Redesigning a minibinder against a bacterial PH domain protein

The target is a Pleckstrin Homology (PH) domain-containing protein from Jatrophihabitans sp. GAS493: MVCALTLFISISISKRRWSRIPTFVPAGGWGAVCVDARSRYAWRGMLLESSGLRLVTAKGMTVGTLSWRDIAETDVGAVTVANTVVSHVGLILTLKTGRTLQFLFPSPTTMMTYPSGLALRAASEIDRRRGAAIPSDFVWPQE

The starting binder is a three-helix design of 65 residues: MEEKFREALRLVRHLSDPRERRYMRRALEKVQEDARRARGSAARAEIRRLFRELFDALRDRLEEQ

Here is the predicted structure of the unmutated complex.
Amino acid sequence: MVCALTLFISISISKRRWSRIPTFVPAGGWGAVCVDARSRYAWRGMLLESSGLRLVTAKGMTVGTLSWRDIAETDVGAVTVANTVVSHVGLILTLKTGRTLQFLFPSPTTMMTYPSGLALRAASEIDRRRGAAIPSDFVWPQE
Amino acid sequence: MEEKFREALRLVRHLSDPRERRYMRRALEKVQEDARRARGSAARAEIRRLFRELFDALRDRLEEQ
């Protein structure tokens, strides 16, 4: 009752605040709301452009950029938000400097869950745009 | 538990995107390895939750293609 109403209001506020992110995506681009795993309050829009990715505020102001050449590896795996004990499936970027960046992708419906499908989509879209080699379909162990 | 991991890994082969196949396979293998080392009910519950999350995502991706 009261808890459900509070949750509904919180979800609605988050959805409204971040609703503009799709409008900032360039033609042929891809974008999503994400959370920097170092802080659950570090919410960003992730916009994939021809030259790289751009992290923006809810109002579209750029807070960071990363060119495609700066990324050494893209992966999907368990990501833990700082100061929590719960892992979610998220995006892991390894930079050529050796640093890692980790992101979670909130559900556009609930804004409180992190569906793995968005992380998989983001990783694929990043690797496609940066020209990463398509993994070969070499023979895997048979069942 | 090992049988469930094997079933999930078999299903990964049906993903049409080879990048998604690689990402999902590696994620499942990591969770499987962590499951072998997990001790205590809390660690095992976290492993089950992570597996369920990956399996649901795999199923959803397979249905979308």
């Amino acid at each position: 009752m009261v808890c459900a109403l509070t949750l509904f209001i919180s979800i609605s506020i988050s959805k409204r605040r971040w609703s503009r992110i799709p409008t900032f995506v360039p033609a042929g681009g891809w974008g999503a709301v994400c959370v920097d795993a170092r802080s659950r309050y570090a919410w960003r829009g992730m916009l994939l452009e021809s030259s790289g990715l751009r992290l923006v505020t809810a109002k579209g102001m750029t807070v960071g950029t990363l060119s495609w050449r700066d990324i050494a590896e893209t992966d999907v795996g368990a990501v833990t938000v700082a100061n929590t004990v719960v892992s979610h499936v998220g995006l892991i970027l390894t930079l050529k400097t050796g640093r890692t960046l980790q992101f979670l992708f909130p559900s556009p419906t609930t804004m409180m869950t992190y569906p793995s499908g968005l992380a998989l989509r983001a990783a694929s879209e990043i690797d496609r745009r940066r020209g990463a080699a398509i993994p070969s379909d070499f023979v895997w162990p048979q069942e | 538990m090992e049988e469930k991991f094997r079933e999930a890994l078999r299903l990964v082969r049906h993903l049409s995107d080879p990048r998604e196949r690689r990402y999902m396979r590696r994620a499942l293998e990591k969770v499987q390895e962590d499951a072998r080392r997990a001790r205590g009910s809390a660690a095992r519950a976290e492993i089950r939750r992570l597996f369920r999350e990956l399996f649901d995502a795999l199923r959803d991706r397979l249905e979308e293609q």

The site combines a target helix (Ser116 to Arg128), strands around Asp75 and Ser87, and the C-terminal stretch. The binder's second helix meets the target helix, the Asp75 strand and that stretch, while its third lies along Ser87 and Val89.

Nothing here is measured: all structures and outcomes are computed predictions. Each variant makes one replacement in the template, the best design so far, and is compared with it.

What does Leu54Gln do in the binder's third helix?

Result: It is predicted to be neutral and is not kept. Glutamine rests against target Val89 as leucine does, so this contact seems to tolerate a polar side chain.

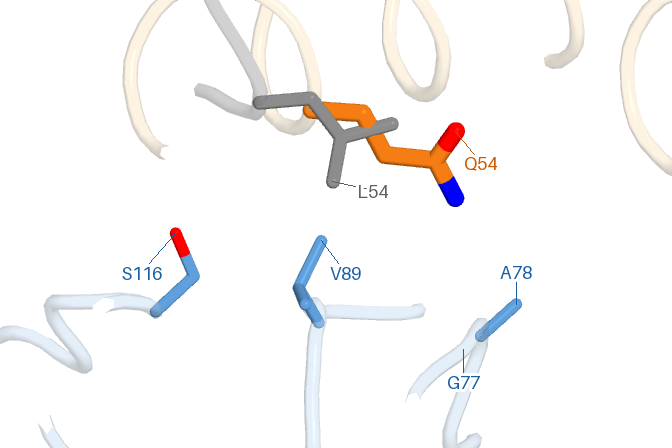
Leu54Gln, with the old side chain in gray, the new one in orange, and target residues including Val89 and Ser116 in blue. In every panel, a dashed line is a polar contact in that particular model; a bond that most other predictions lack is treated as absent in the text.

How does Arg19Glu, a charge reversal in the second helix, fare?

Result: Predicted affinity falls sharply. Arg19 lies against target Asp127 and Ile134 and hydrogen-bonds to the Ala132 backbone. With glutamate the binder cannot be placed reliably, so repulsion from Asp127 is a plausible cause but only an inference.

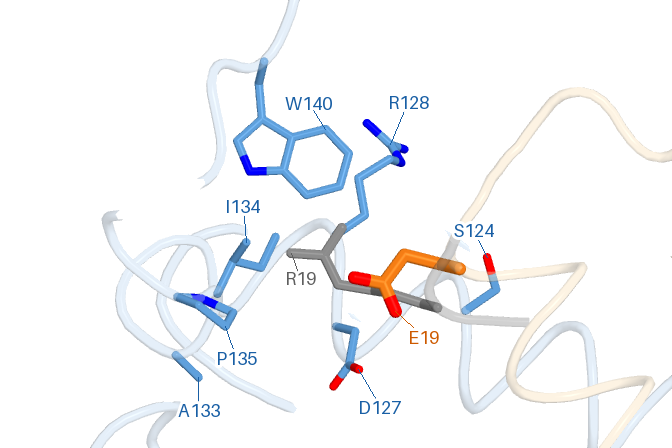
Arg19Glu with target Asp127, Arg128 and Ile134.

What about Arg49Ser in the third helix?

Result: Predicted affinity holds steady, and the template stays. Arginine's hydrogen bond to the backbone of target Ser87 disappears, and serine makes no lasting contact. Binder Leu50 picks up target His88, which may compensate.

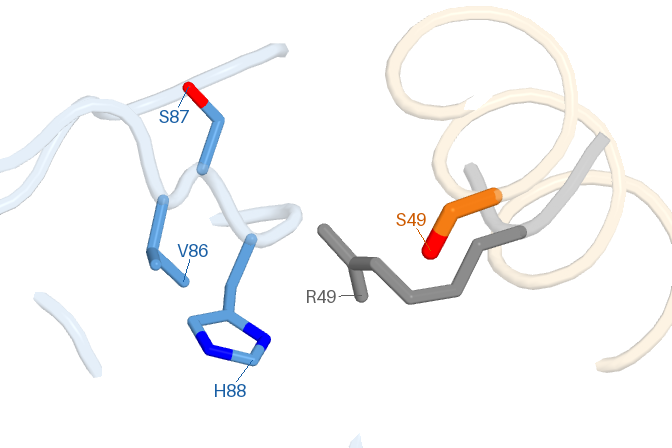
Arg49Ser with target Val86, Ser87 and His88.

What happens with Tyr23Trp in the second helix?

Result: The modelled interaction gets weaker. Tyr23 nestles among target Asp75, Val76, Leu120, Ala123 and Ser124, hydrogen-bonding to Asp127 and the Ala123 backbone. The variant's placement is uncertain, but tryptophan is bulkier and lacks the hydroxyl, and either difference could matter.

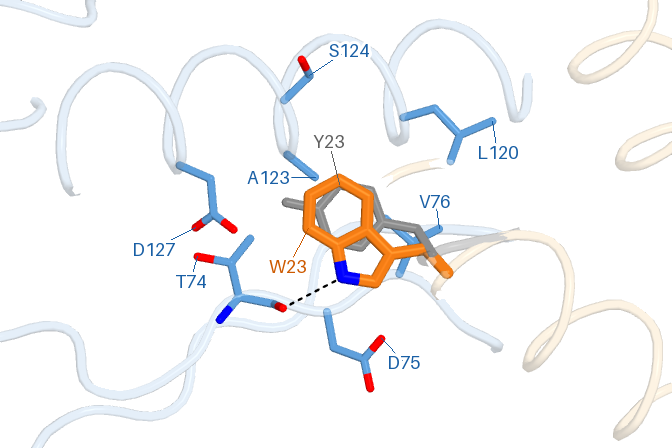
Tyr23Trp with target Val76, Leu120, Ala123 and Asp127.

And Tyr23Glu at the same position?

Result: The predicted loss is large, and no dependable binding geometry emerges. Glutamate removes the ring that sits between the target's strand and helix, and would probably put a negative charge near Asp75 and Asp127. Tyrosine stays.

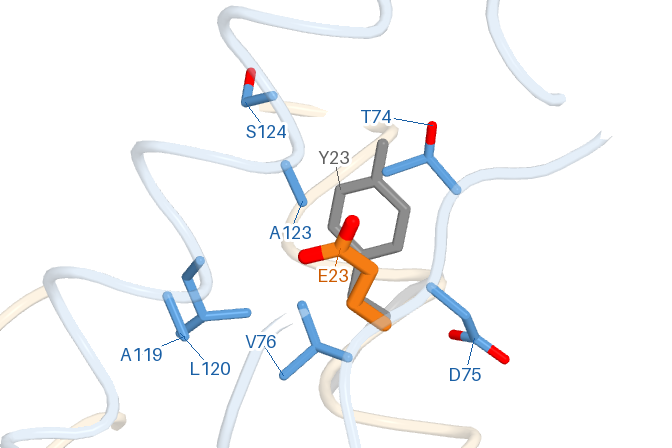
Tyr23Glu laid onto the earlier design's pose, with target Asp75, Val76 and Ala123.

How does Arg21His affect the second helix's fit?

Result: Predicted affinity is essentially unchanged, so arginine remains. A salt bridge to target Asp137 gives way to histidine packing against Phe138, apparently an even trade.

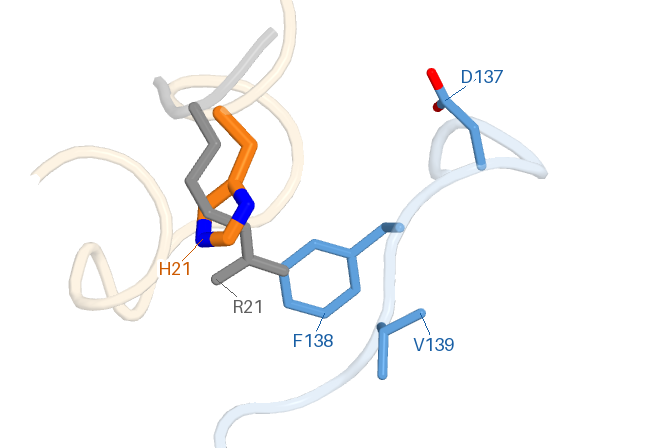
Arg21His with target Asp137, Phe138 and Val139.

What comes of trimming a side chain with Arg19Ala?

Result: It is predicted to be deleterious. The model no longer settles on a position for the binder. Alanine is presumably too short to cover the target surface that arginine reaches at Asp127 and Ile134.

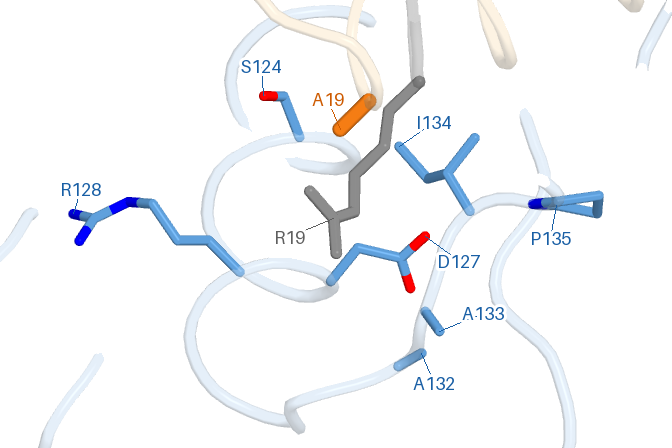
Arg19Ala with target Asp127, Ala132 and Ile134.

What does Arg10Leu do in the first helix?

Result: The modelled interaction is about as strong as before, and the replacement is not kept. Neither residue is in steady contact with the target, which probably explains the indifference.

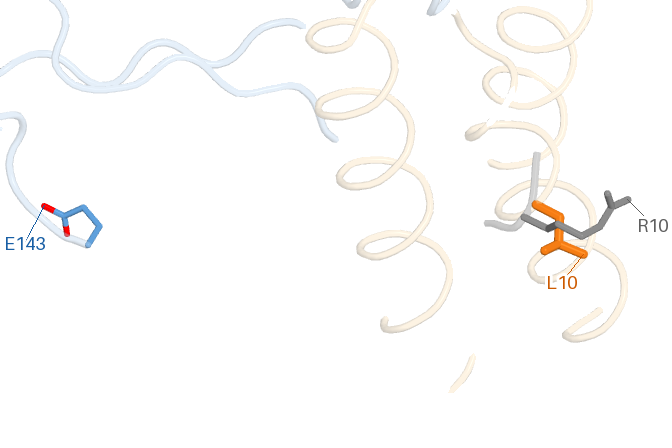
Arg10Leu with target Glu143.

How about Arg19Gln, which is polar but uncharged?

Result: Predicted affinity is lower. The complex is too uncertain to show what replaces arginine's contacts. Taken with glutamate and alanine, this suggests that a mid-length polar side chain or a tiny one suits the spot poorly.

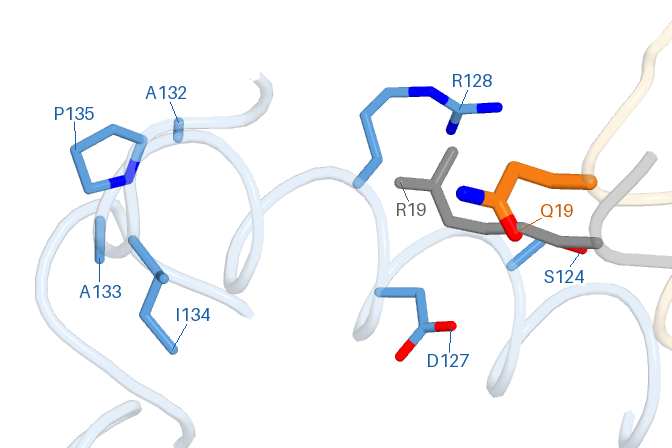
Arg19Gln with target Ser124, Asp127 and Ile134.

What follows from Asp17Met, in the loop before the second helix?

Result: Predicted affinity falls. Asp17 hydrogen-bonds to target Ser124, whereas the methionine variant has no trustworthy placement. Aspartate may help through its charge near target Arg128 or by stabilizing the start of the binder's helix, so the hydrogen bond need not be the explanation.

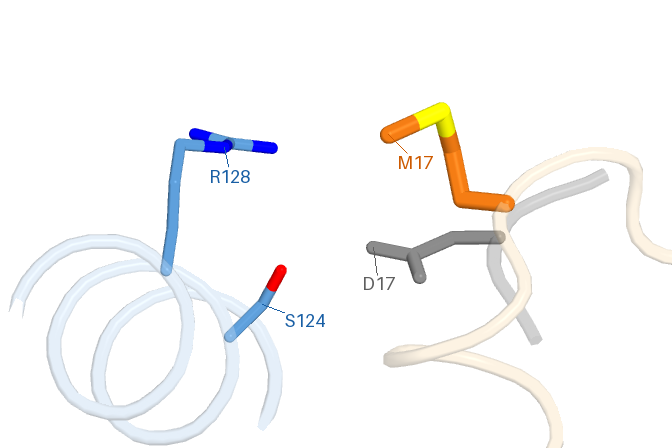
Asp17Met with target Ser124 and Arg128.

How does Glu53Trp fare in the third helix?

Result: It brings a predicted loss, leaving the starting design as the template. Glu53 leans on target Val89, and the variant cannot be docked with confidence. The large ring may crowd that strand, though no contacts confirm this.

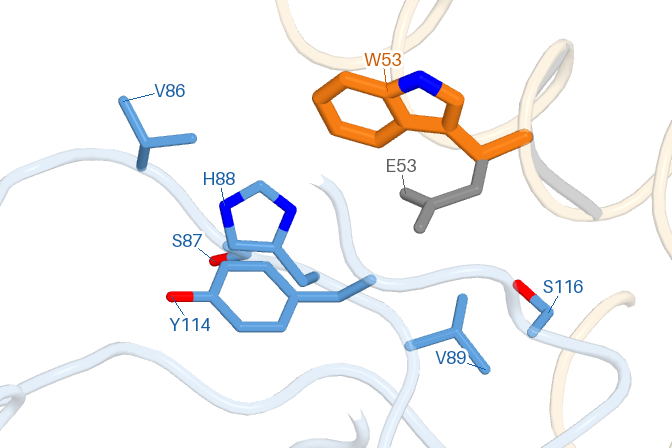
Glu53Trp laid onto the earlier design's pose, with target His88, Val89 and Tyr114.

What about Glu46Asp, which shortens a third-helix side chain by one carbon?

Result: Predicted affinity rises, and this variant becomes the template. Position 46 keeps its hydrogen bond to the backbone of target Ser87, so the contact changes lie elsewhere. Binder Lys30 gains a salt bridge to target Asp75 and a hydrogen bond to the Val76 backbone, and binder Leu50 meets target His88.

Meanwhile, binder Asp17 loses its bond to Ser124, and Tyr23 gives up its Leu120 contact and its bond to the Ala123 backbone. The binder seems to resettle on the site, although the contacts do not show why a shorter acid causes this.

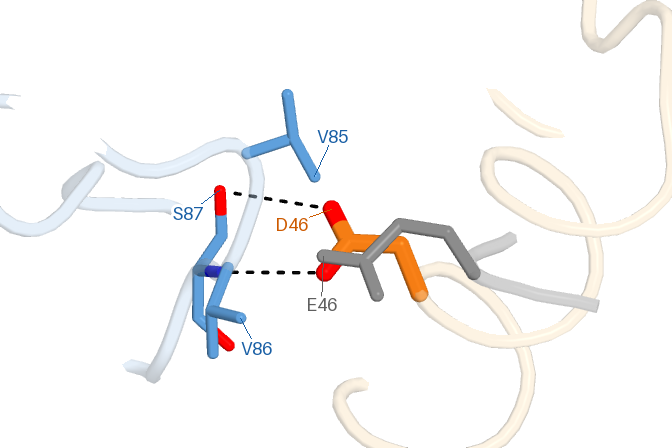
Glu46Asp with target Val85, Val86 and Ser87.

What does the hydrophobic replacement Arg19Leu do on this template?

Result: The predicted gain is large, and leucine is carried forward with Asp46. In the template, Arg19 touches target Arg128 and Ile134 and bonds to the Ala132 backbone. Leucine instead lies along the target helix at Ser124, Asp127 and Arg128, and binder Tyr23 gains contact with Ser124.

Even charged residues offer carbon surface, and leucine may cover it without placing a positive charge beside Arg128. That reading also fits the earlier variants, with alanine too small and glutamine and glutamate too polar. The predicted gain comes despite third-helix losses: Asp46 lets go of target Ser87, and Leu50 of Ser87 and Val89.

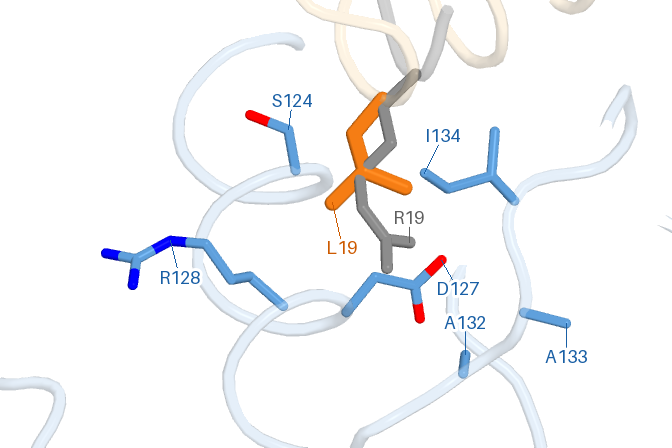
Arg19Leu with target Ser124, Asp127 and Arg128.

What happens with Met24His in the second helix?

Result: The modelled interaction gets stronger, and His24 joins the template. Both side chains sit against target Leu120, while binder Arg26 adds a contact with target Val76. The flat ring may seat the helix better, but the contacts at position 24 alone do not explain the difference.

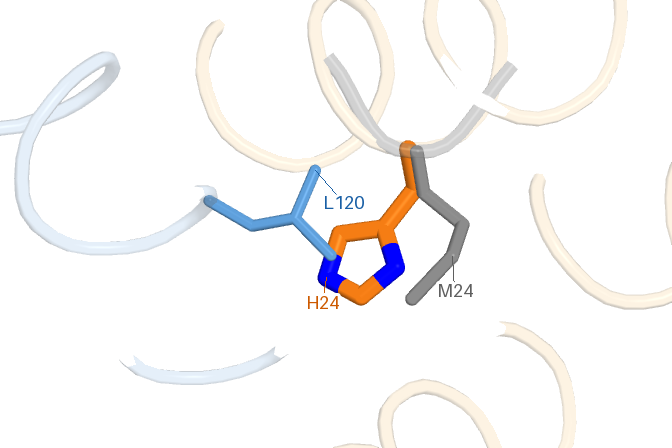
Met24His with target Leu120.

How does Arg26Ala, further along that helix, compare?

Result: Predicted affinity is lower, so Arg26 stays. Arginine forms a salt bridge with target Asp75 and rests on Val76, while alanine only grazes them. Both charge and reach probably contribute, though this variant cannot separate the two.

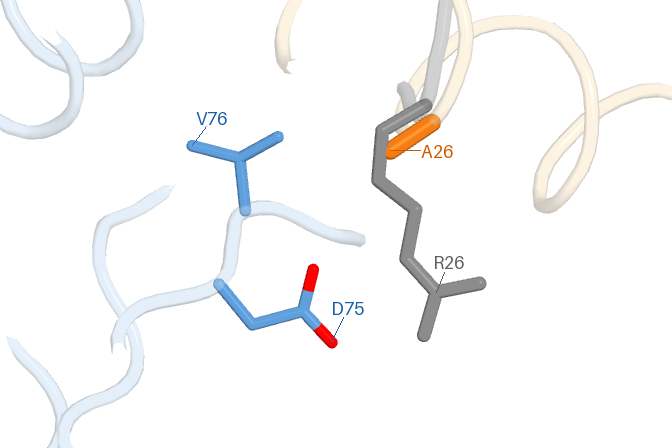
Arg26Ala with target Asp75 and Val76.

What does an aromatic ring do in Leu19Phe?

Result: It is predicted to be neutral, and leucine remains. Phenylalanine keeps the contacts with target Ser124, Asp127 and Arg128, extends to Ala132 and Ile134, and adds a backbone hydrogen bond to Ser124. Leucine apparently already covers the surface that matters.

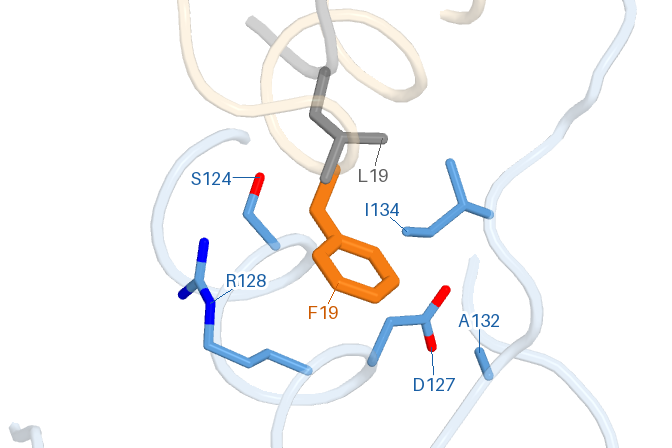
Leu19Phe with target Ser124, Asp127, Arg128, Ala132 and Ile134.

The best design combines Glu46Asp, Arg19Leu and Met24His, with a confidently modelled interface and much higher predicted affinity than the start: MEEKFREALRLVRHLSDPLERRYHRRALEKVQEDARRARGSAARADIRRLFRELFDALRDRLEEQ

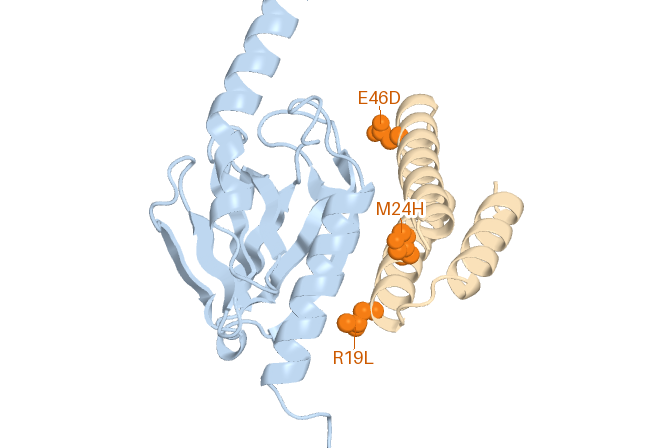
The final complex, with the target in pale blue, the binder in pale orange, and the side chains changed by Arg19Leu, Met24His and Glu46Asp as orange spheres.

The predictions favor a binder whose second helix carries the interface. Position 19 does best with a sizeable hydrophobic side chain, leucine or phenylalanine, against target Ser124, Asp127 and Arg128. Position 23 favors tyrosine, wedged between strand and helix and hydrogen-bonded to target Asp127 and the Thr74 backbone. At 24, histidine is preferred to methionine against target Leu120.

Complementary charges surround this center in the final model. Binder Arg26 and Lys30 pair with target Asp75, binder Arg22 with Asp127, and binder Asp17 with Arg128, though of these only positions 17 and 26 are tested by replacement. In the third helix, aspartate is favored over glutamate at 46. Binder positions 10, 21, 49 and 54 each tolerate the one replacement tried.

The predictions argue most strongly against glutamate at binder positions 19 and 23. They also disfavor alanine or glutamine at 19, tryptophan at 23 or 53, methionine at 17 and alanine at 26.